# Mutating a minibinder against a Nocardioides SRPBCC family protein

The target was an SRPBCC family protein from Nocardioides.

Target sequence: MPVVEVVLPVPPAAAFAYLADPRNRPAWQSSLRAVAEVVVPDGDPTAVGVTWTDVTAVPGVRPRLRTVVSEPGRRWAEVGELAGFSATLDLAFGPEPRGTRVVATFTVAGWGVGALLGRLAVVAVRSDLRRAGELMRTAGHE

Starting binder sequence: DEKEIYKENVKLMKEIIDIVRKRSPDKGDKLEKRFEYLEKNLKDFFPQLMETFILYFFKILSQ

A model of the two together, with the target as the first chain:
Amino acid sequence: MPVVEVVLPVPPAAAFAYLADPRNRPAWQSSLRAVAEVVVPDGDPTAVGVTWTDVTAVPGVRPRLRTVVSEPGRRWAEVGELAGFSATLDLAFGPEPRGTRVVATFTVAGWGVGALLGRLAVVAVRSDLRRAGELMRTAGHE
Amino acid sequence: DEKEIYKENVKLMKEIIDIVRKRSPDKGDKLEKRFEYLEKNLKDFFPQLMETFILYFFKILSQ
């Protein structure tokens, strides 16, 4: 399974709060123009059962996503489906002396090319997480 | 090393195109044209190139 590891310059609770909130996704995921139809059942935007639609840079590609794991400061995961494909992003958070180690596992099922798509996605996931880290750093210095 | 990562991902995208073409020549051709456009316009922004290619894969395969 493709695995991405990055170190973010904020504590695990802050990294989790930022990354697990779908409303922040357009700022750090370069392929997204917006998120839409965000449903937060219990007032916690990071909780299991939160759903949203990614409005991507490619017209007509609008996967619907759901948070399926939420352990504040430790673990977060989403599942998305589009056109017979299913994708999962799983984030594990661990403390580091100068921040948080995030281990991201991305999987895609469908059409027999999921392993290749997973390998291709590694570069994008790493870049997106690094951007998220920079955004969290600059927000903390305001 | 960045240049080598780019080359490896280009090979990967070409493999995906070939798999798609074997199942649907029309969809494979469409995906290849999108790859060529993305390479021409996003070669200096390869994480965006990779992710956008994946999105076009989903779009073309959903048609």

The structures and outcomes described here all came from a structural model and remain plausible predictions that no measurement has confirmed.

## Phe58Met

Phe58Met weakened predicted binding relative to the starting design, which remained the template for further mutation. In the binder's third helix, Phe58 lay against the target's Leu82 and Phe85, and methionine reached the same partners. A flexible chain probably filled this hydrophobic spot less well than a broad, rigid ring.

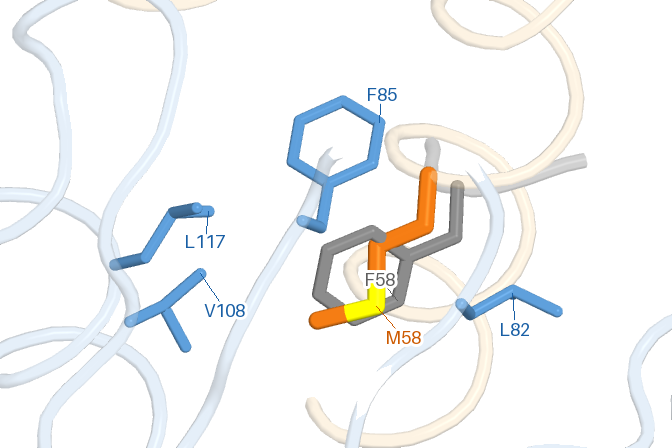
Phe58Met is shown near target Leu82, Phe85, Val108 and Leu117, with the old side chain gray, the new one orange and target residues blue. Only one of the repeated predictions is pictured each time, with dashes for its possible hydrogen bonds; the description keeps to bonds found in a majority of the models.

## Met13Phe+Glu51Arg

The Met13Phe+Glu51Arg variant was less likely to bind, by the model, and was dropped. Position 13, in the first helix, kept its contact with target Leu120. In the third helix, Glu51 had hydrogen-bonded to target Ser31 but sat near the like charge of Asp128. Arginine formed a salt bridge with that aspartate and hydrogen bonds to the target's Ser30, Ser127 and Ala124 backbone. These apparent gains did not explain the decline, and neither mutation was tested alone.

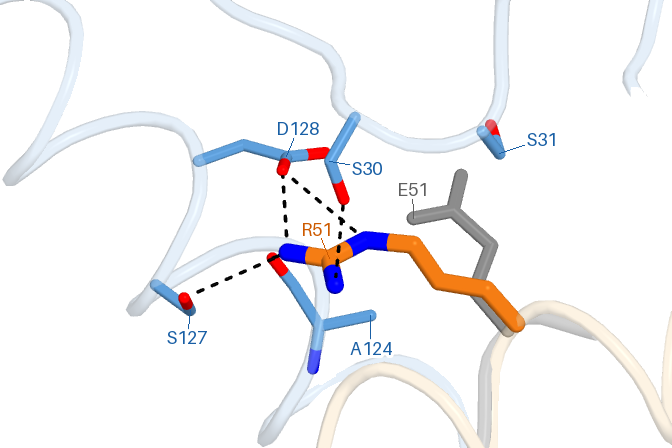
Glu51Arg is shown among target Ser30, Ser31, Ala124, Ser127 and Asp128.

## Glu51Met+Ser62Met

With Glu51Met+Ser62Met the modelled interface improved, and this variant became the template. Met51 stayed against target Ser31 and Ala124, giving up the glutamate's hydrogen bond but removing its negative charge from beside Asp128. Near the binder's C-terminus, Ser62 had only grazed target Ala83, whereas methionine rested on both Leu82 and Ala83. Relief of repulsion, added hydrophobic contact or both could have accounted for the gain.

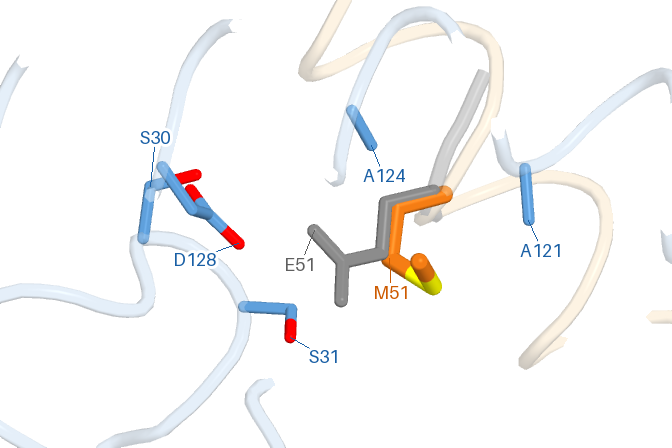
Glu51Met is shown with target Ser30, Ser31, Ala121, Ala124 and Asp128.

## Ile54Leu+Met62Leu

Predicted affinity fell sharply with Ile54Leu+Met62Leu, so the template stood. Both leucines kept their predecessors' target partners: Leu117, Leu120 and Ala121 for position 54, and Leu82 and Ala83 for position 62. Binder Ile16 lost touch with target Leu117, which seemed too little to explain so large a fall. Side-chain shape may have mattered at either site, since hydrophobic character was preserved.

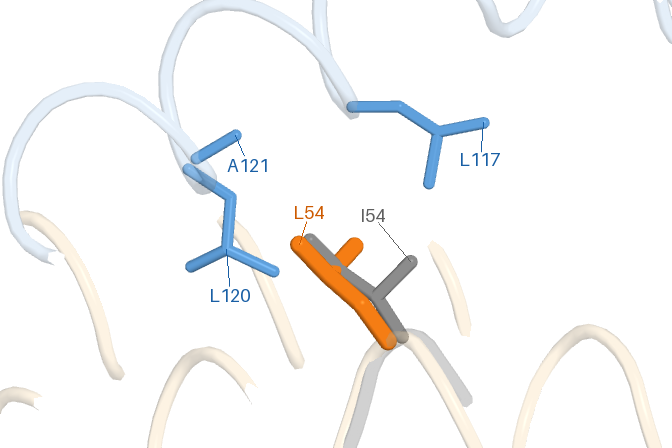
Ile54Leu is shown beside target Leu117, Leu120 and Ala121.

## Pro47Leu+Tyr56Ile

Pro47Leu+Tyr56Ile was expected to be a much weaker binder and was set aside. Leu47 added target Ala124 to the proline's contacts with Val123 and Ser127, but neighbouring binder Phe46 came away from Val123. Ile56 scarcely reached target Val58, against which the tyrosine had rested. The cost may have come from that shorter reach or from losing proline's backbone constraint early in the third helix.

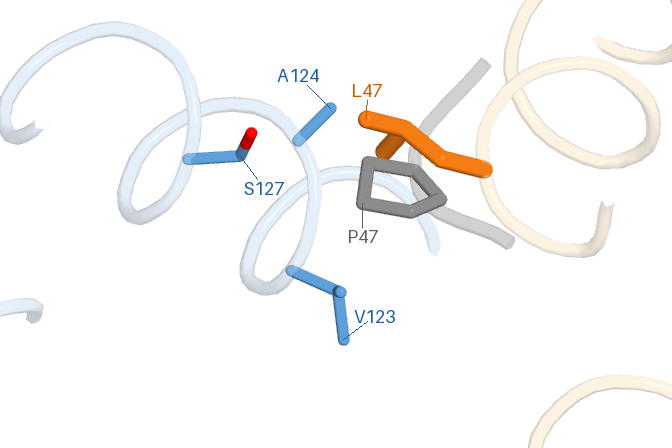
Pro47Leu is shown next to target Val123, Ala124 and Ser127.

## Ile5Glu+Leu61Ile

Ile5Glu+Leu61Ile strengthened predicted binding, and both mutations entered the template. In the first helix, Ile5 had only brushed target Val123; glutamate settled against it and formed a salt bridge with target Arg126. Ile61 retained the leucine's contacts with target Phe85 and Trp111 and added Ala83. The charge pairing was an attractive explanation, although its contribution could not be separated from the new packing.

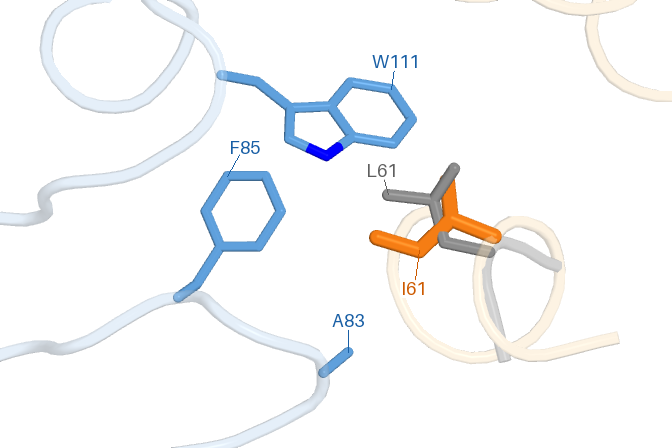
Leu61Ile is shown with target Ala83, Phe85 and Trp111.

## Glu15Gln+Met50Ala

Predicted affinity increased with Glu15Gln+Met50Ala, which was carried forward. Position 15 lost its charge and remained at the fringe of target Leu116. In the template, Met50 lay against target Val123, whereas the smaller alanine met Leu120. Binder Ile16 meanwhile traded target Leu120 for Val113, and binder Met62 lost target Ala83. Less bulk at position 50 may have let the helices settle more comfortably, though the glutamine could also have contributed.

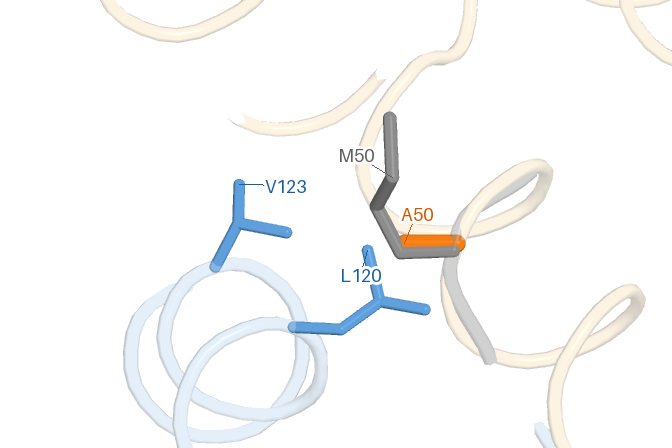
Met50Ala is shown near target Leu120 and Val123.

## Val20Ile+Leu55Ile

The modelled interface deteriorated markedly with Val20Ile+Leu55Ile, and neither mutation was kept. Position 20 lost its glancing contact with target Trp111. Ile55 added target Ser31 and Val61 to the leucine's partners, Thr56 and Val58. Elsewhere, binder Phe57 exchanged target Trp111 for Val113, while binder Ile16 and Ile61 lost target Val113 and Phe85, respectively. Local gains may have come at the expense of the wider fit.

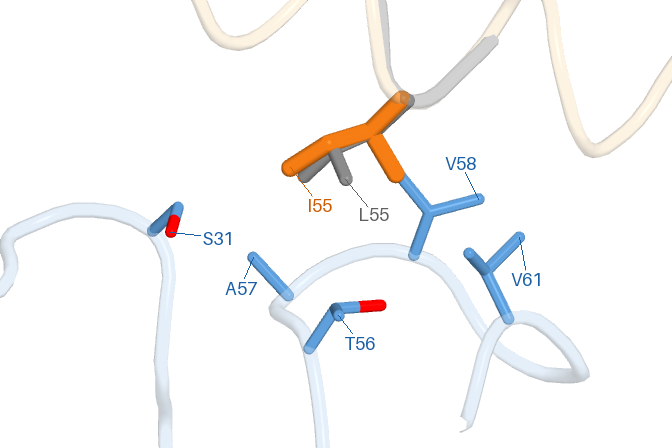
Leu55Ile is shown among target Ser31, Thr56, Ala57, Val58 and Val61.

## Val20Ile+Ile54Phe

Val20Ile+Ile54Phe gave weaker predicted binding than the template and was discarded. Ile20, like the valine, only skimmed target Trp111. Phe54 kept target Leu117 and Ala121 and extended to Phe106 and Val108, but gave up Leu120. The ring's new contacts may not have repaid that loss, although a cost from Val20Ile could not be excluded.

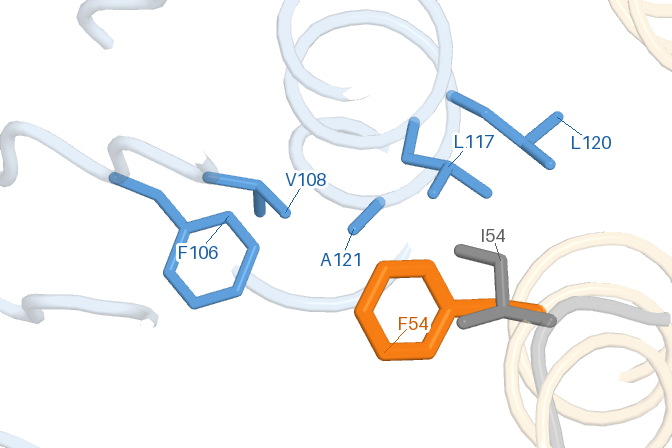
Ile54Phe is shown with target Phe106, Val108, Leu117, Leu120 and Ala121.

## Asn9Met+Pro47Met

By the model, Asn9Met+Pro47Met was far less likely to bind, leaving the template unchanged. Met9 met target Leu120 as the asparagine had, while Met47 held target Val123 but lost Ser127. Binder Phe46 again parted from Val123, as it had in the variant containing Pro47Leu. This recurrence suggested that proline helped position its neighbour, though both variants carried another mutation.

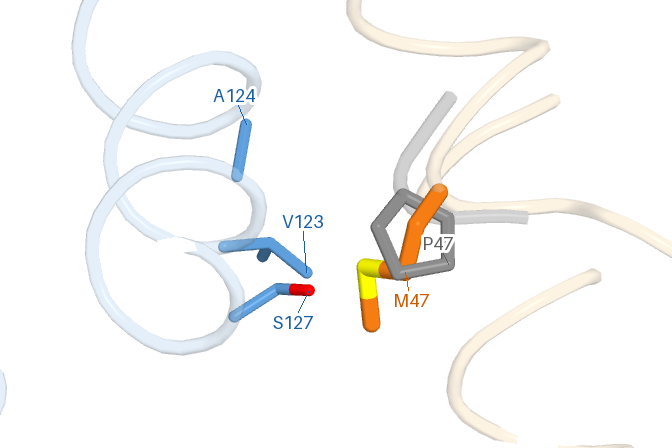
Pro47Met is shown beside target Val123, Ala124 and Ser127.

## Leu42Tyr

Leu42Tyr left predicted affinity essentially unchanged and was not adopted. Neither side chain at this position in the second helix made a lasting contact with the target, which probably explained why the larger ring was tolerated.

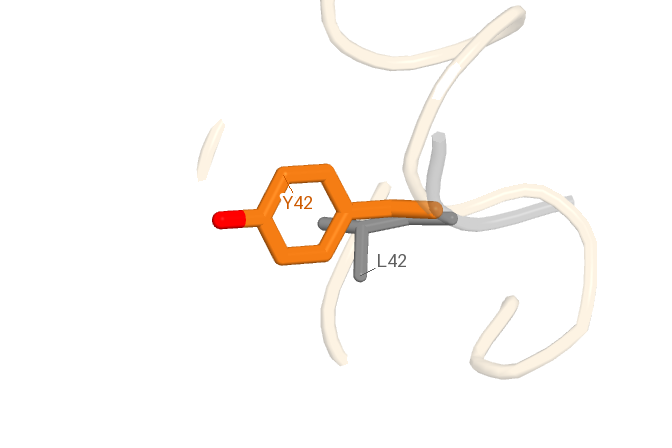
Leu42Tyr is shown with no target residue close enough to draw.

## Phe58Trp+Lys59Asn

Predicted binding was much weaker for Phe58Trp+Lys59Asn, and the template was retained. Trp58 kept target Leu82 and Phe85 and also reached Val61. Asn59 preserved the contact with target Val58 and the hydrogen bond to the Pro59 backbone, but lost the lysine's contact with Val61. The indole may have been too bulky, or lysine's long aliphatic stem may have been missed along this nonpolar loop.

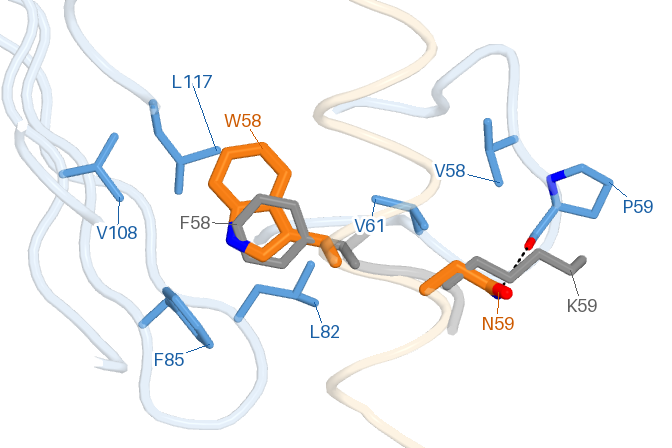
Phe58Trp+Lys59Asn is shown with target residues including Val58, Pro59, Val61, Leu82 and Phe85.

## Asn9Pro+Phe58Arg

Asn9Pro+Phe58Arg caused a large decrease in predicted affinity and was rejected. Pro9 made only marginal contact with target Leu120 and Val123, and Arg58 kept target Leu82 but lost Phe85. The salt bridge from binder Glu5 to target Arg126 also disappeared. Either mutation could have been costly: proline within a helix interrupts backbone hydrogen bonding, and arginine brought a charge to a hydrophobic patch.

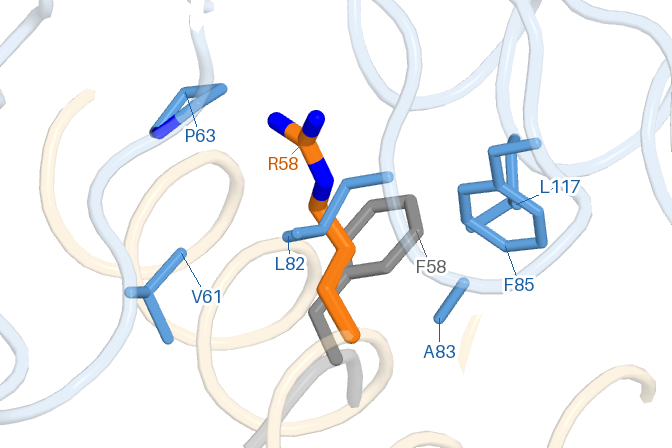
Phe58Arg is shown among target Val61, Pro63, Leu82, Ala83, Phe85 and Leu117.

## Met13Gln+Phe53Met

Met13Gln+Phe53Met was expected to be a weaker binder and went no further. Met13 and Phe53 had converged on target Leu120 from the first and third helices. Glutamine made no consistent target contact, and Met53 hardly reached the leucine. Binder Ile16 and Ile54 also lost target Leu117, suggesting that hydrophobic packing around the target helix had loosened.

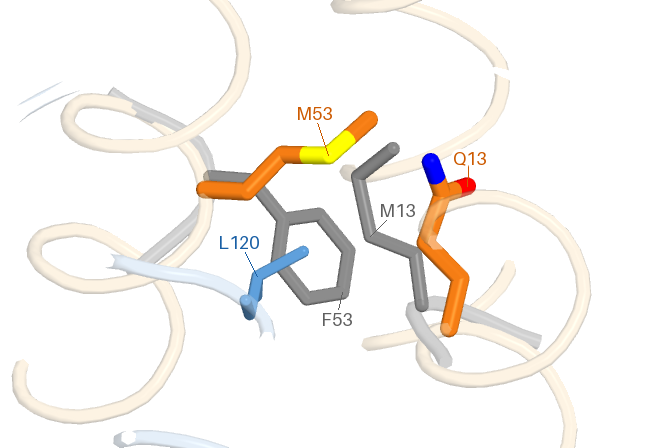
Met13Gln+Phe53Met is shown around target Leu120.

## Lys3Glu

With Lys3Glu, predicted binding stayed about the same, and the template kept its lysine. Neither residue engaged the target from this position near the binder's N-terminus, so the reversed charge presumably had little to act on.

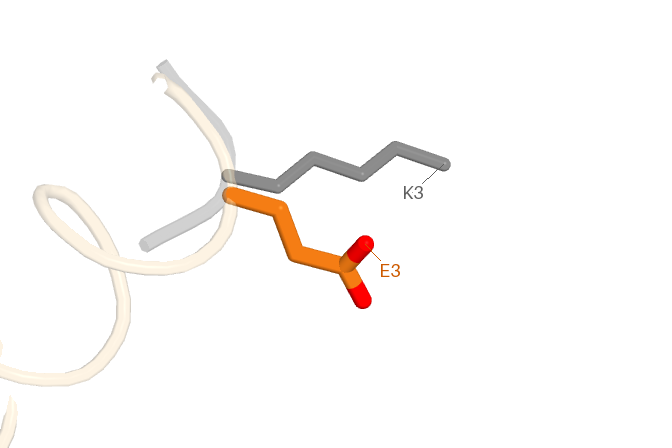
Lys3Glu is shown without target residues, none being near enough to draw.

## Phe46Leu

The modelled interface improved with Phe46Leu, which joined the template. Leucine lay against target Val123, as phenylalanine had. Farther along the third helix, Met62 regained target Ala83 and Phe57 lost target Trp111. The gain belonged to this mutation alone, but the contacts offered no clear reason; perhaps the smaller side chain fitted more easily against the valine.

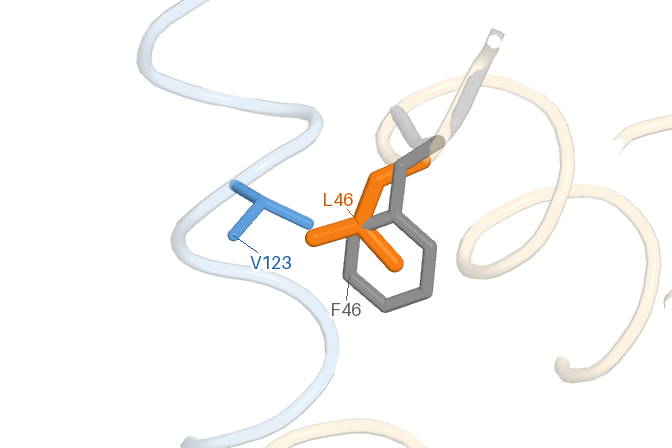
Phe46Leu is shown next to target Val123.

## Ala50Gly+Phe53Trp

Ala50Gly+Phe53Trp made binding far less likely, by the model, and was not kept. Both positions left target Leu120: Gly50 just brushed target Ala124, and Trp53 lay against target Val58. The whole binder shifted, making some new contacts but separating its Ile16, Leu46 and Pro47 from target Val113, Val123 and Ser127, respectively. Glycine may have destabilized the helix, or tryptophan may have been too large for the original arrangement.

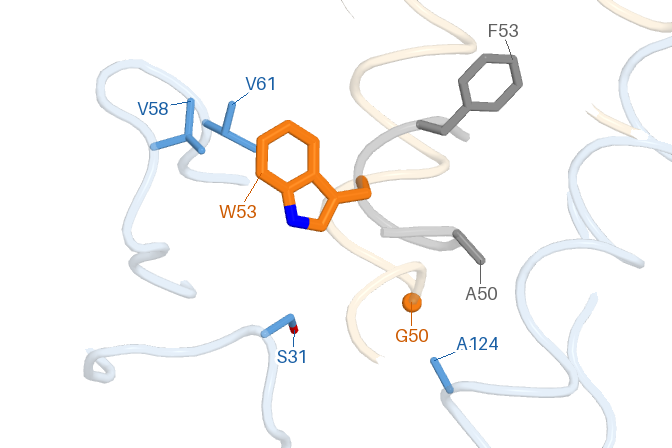
Ala50Gly+Phe53Trp is shown near target Ser31, Val58, Val61 and Ala124, with the old binder laid onto the new pose.

## Ile5Glu+Glu15Gln+Phe46Leu+Met50Ala+Glu51Met+Leu61Ile+Ser62Met

The best design was the template that emerged from the Phe46Leu variant, carrying these seven mutations. It was expected to be a much stronger binder than the starting design, and its interface was modelled with confidence.

Final binder sequence: DEKEEYKENVKLMKQIIDIVRKRSPDKGDKLEKRFEYLEKNLKDFLPQLAMTFILYFFKIIMQ

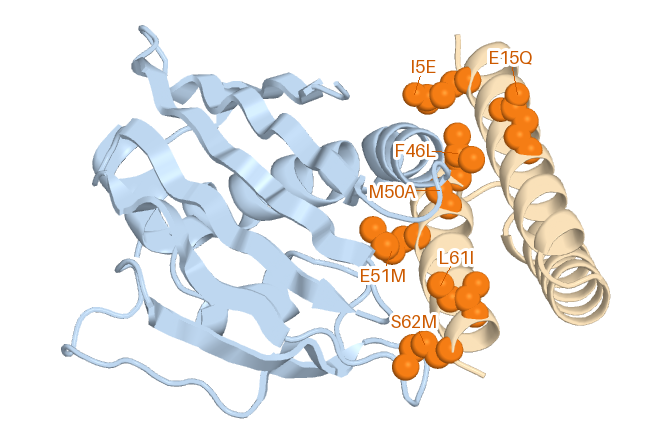
The final complex is shown with the target pale blue, the binder pale orange and the side chains that differ from the start as orange spheres.

## What the predictions favored

The predictions favored a closely fitted, largely hydrophobic face built from the binder's first and third helices. Binder Asn9, Leu12, Met13, Ala50, Phe53 and Ile54 surrounded target Leu120, while binder Ile16 and Phe57 covered target Val113 and Leu117. Binder Phe58, Ile61 and Met62 occupied the target patch formed by Leu82, Ala83, Phe85 and Trp111, and binder Leu55, Tyr56 and Lys59 gathered around target Val58.

Single mutations supported phenylalanine over methionine at binder position 58 and leucine over phenylalanine at 46. Paired mutations pointed, less certainly, to an acidic residue at 5 facing target Arg126, alanine at 50, uncharged methionine at 51 near target Asp128, and nonpolar side chains at 61 and 62.

With the same caution about pairs, the predictions argued against replacing binder Pro47, reshaping positions 53 to 56, introducing proline at 9 or glycine at 50, making 13 polar, or putting charge or extra bulk at 58. The mutations at 3 and 42, away from the interface, made little difference. Extra contacts did not reliably help: the favored designs preserved the packing around target Leu120 and Phe85 while adjusting size and charge around it.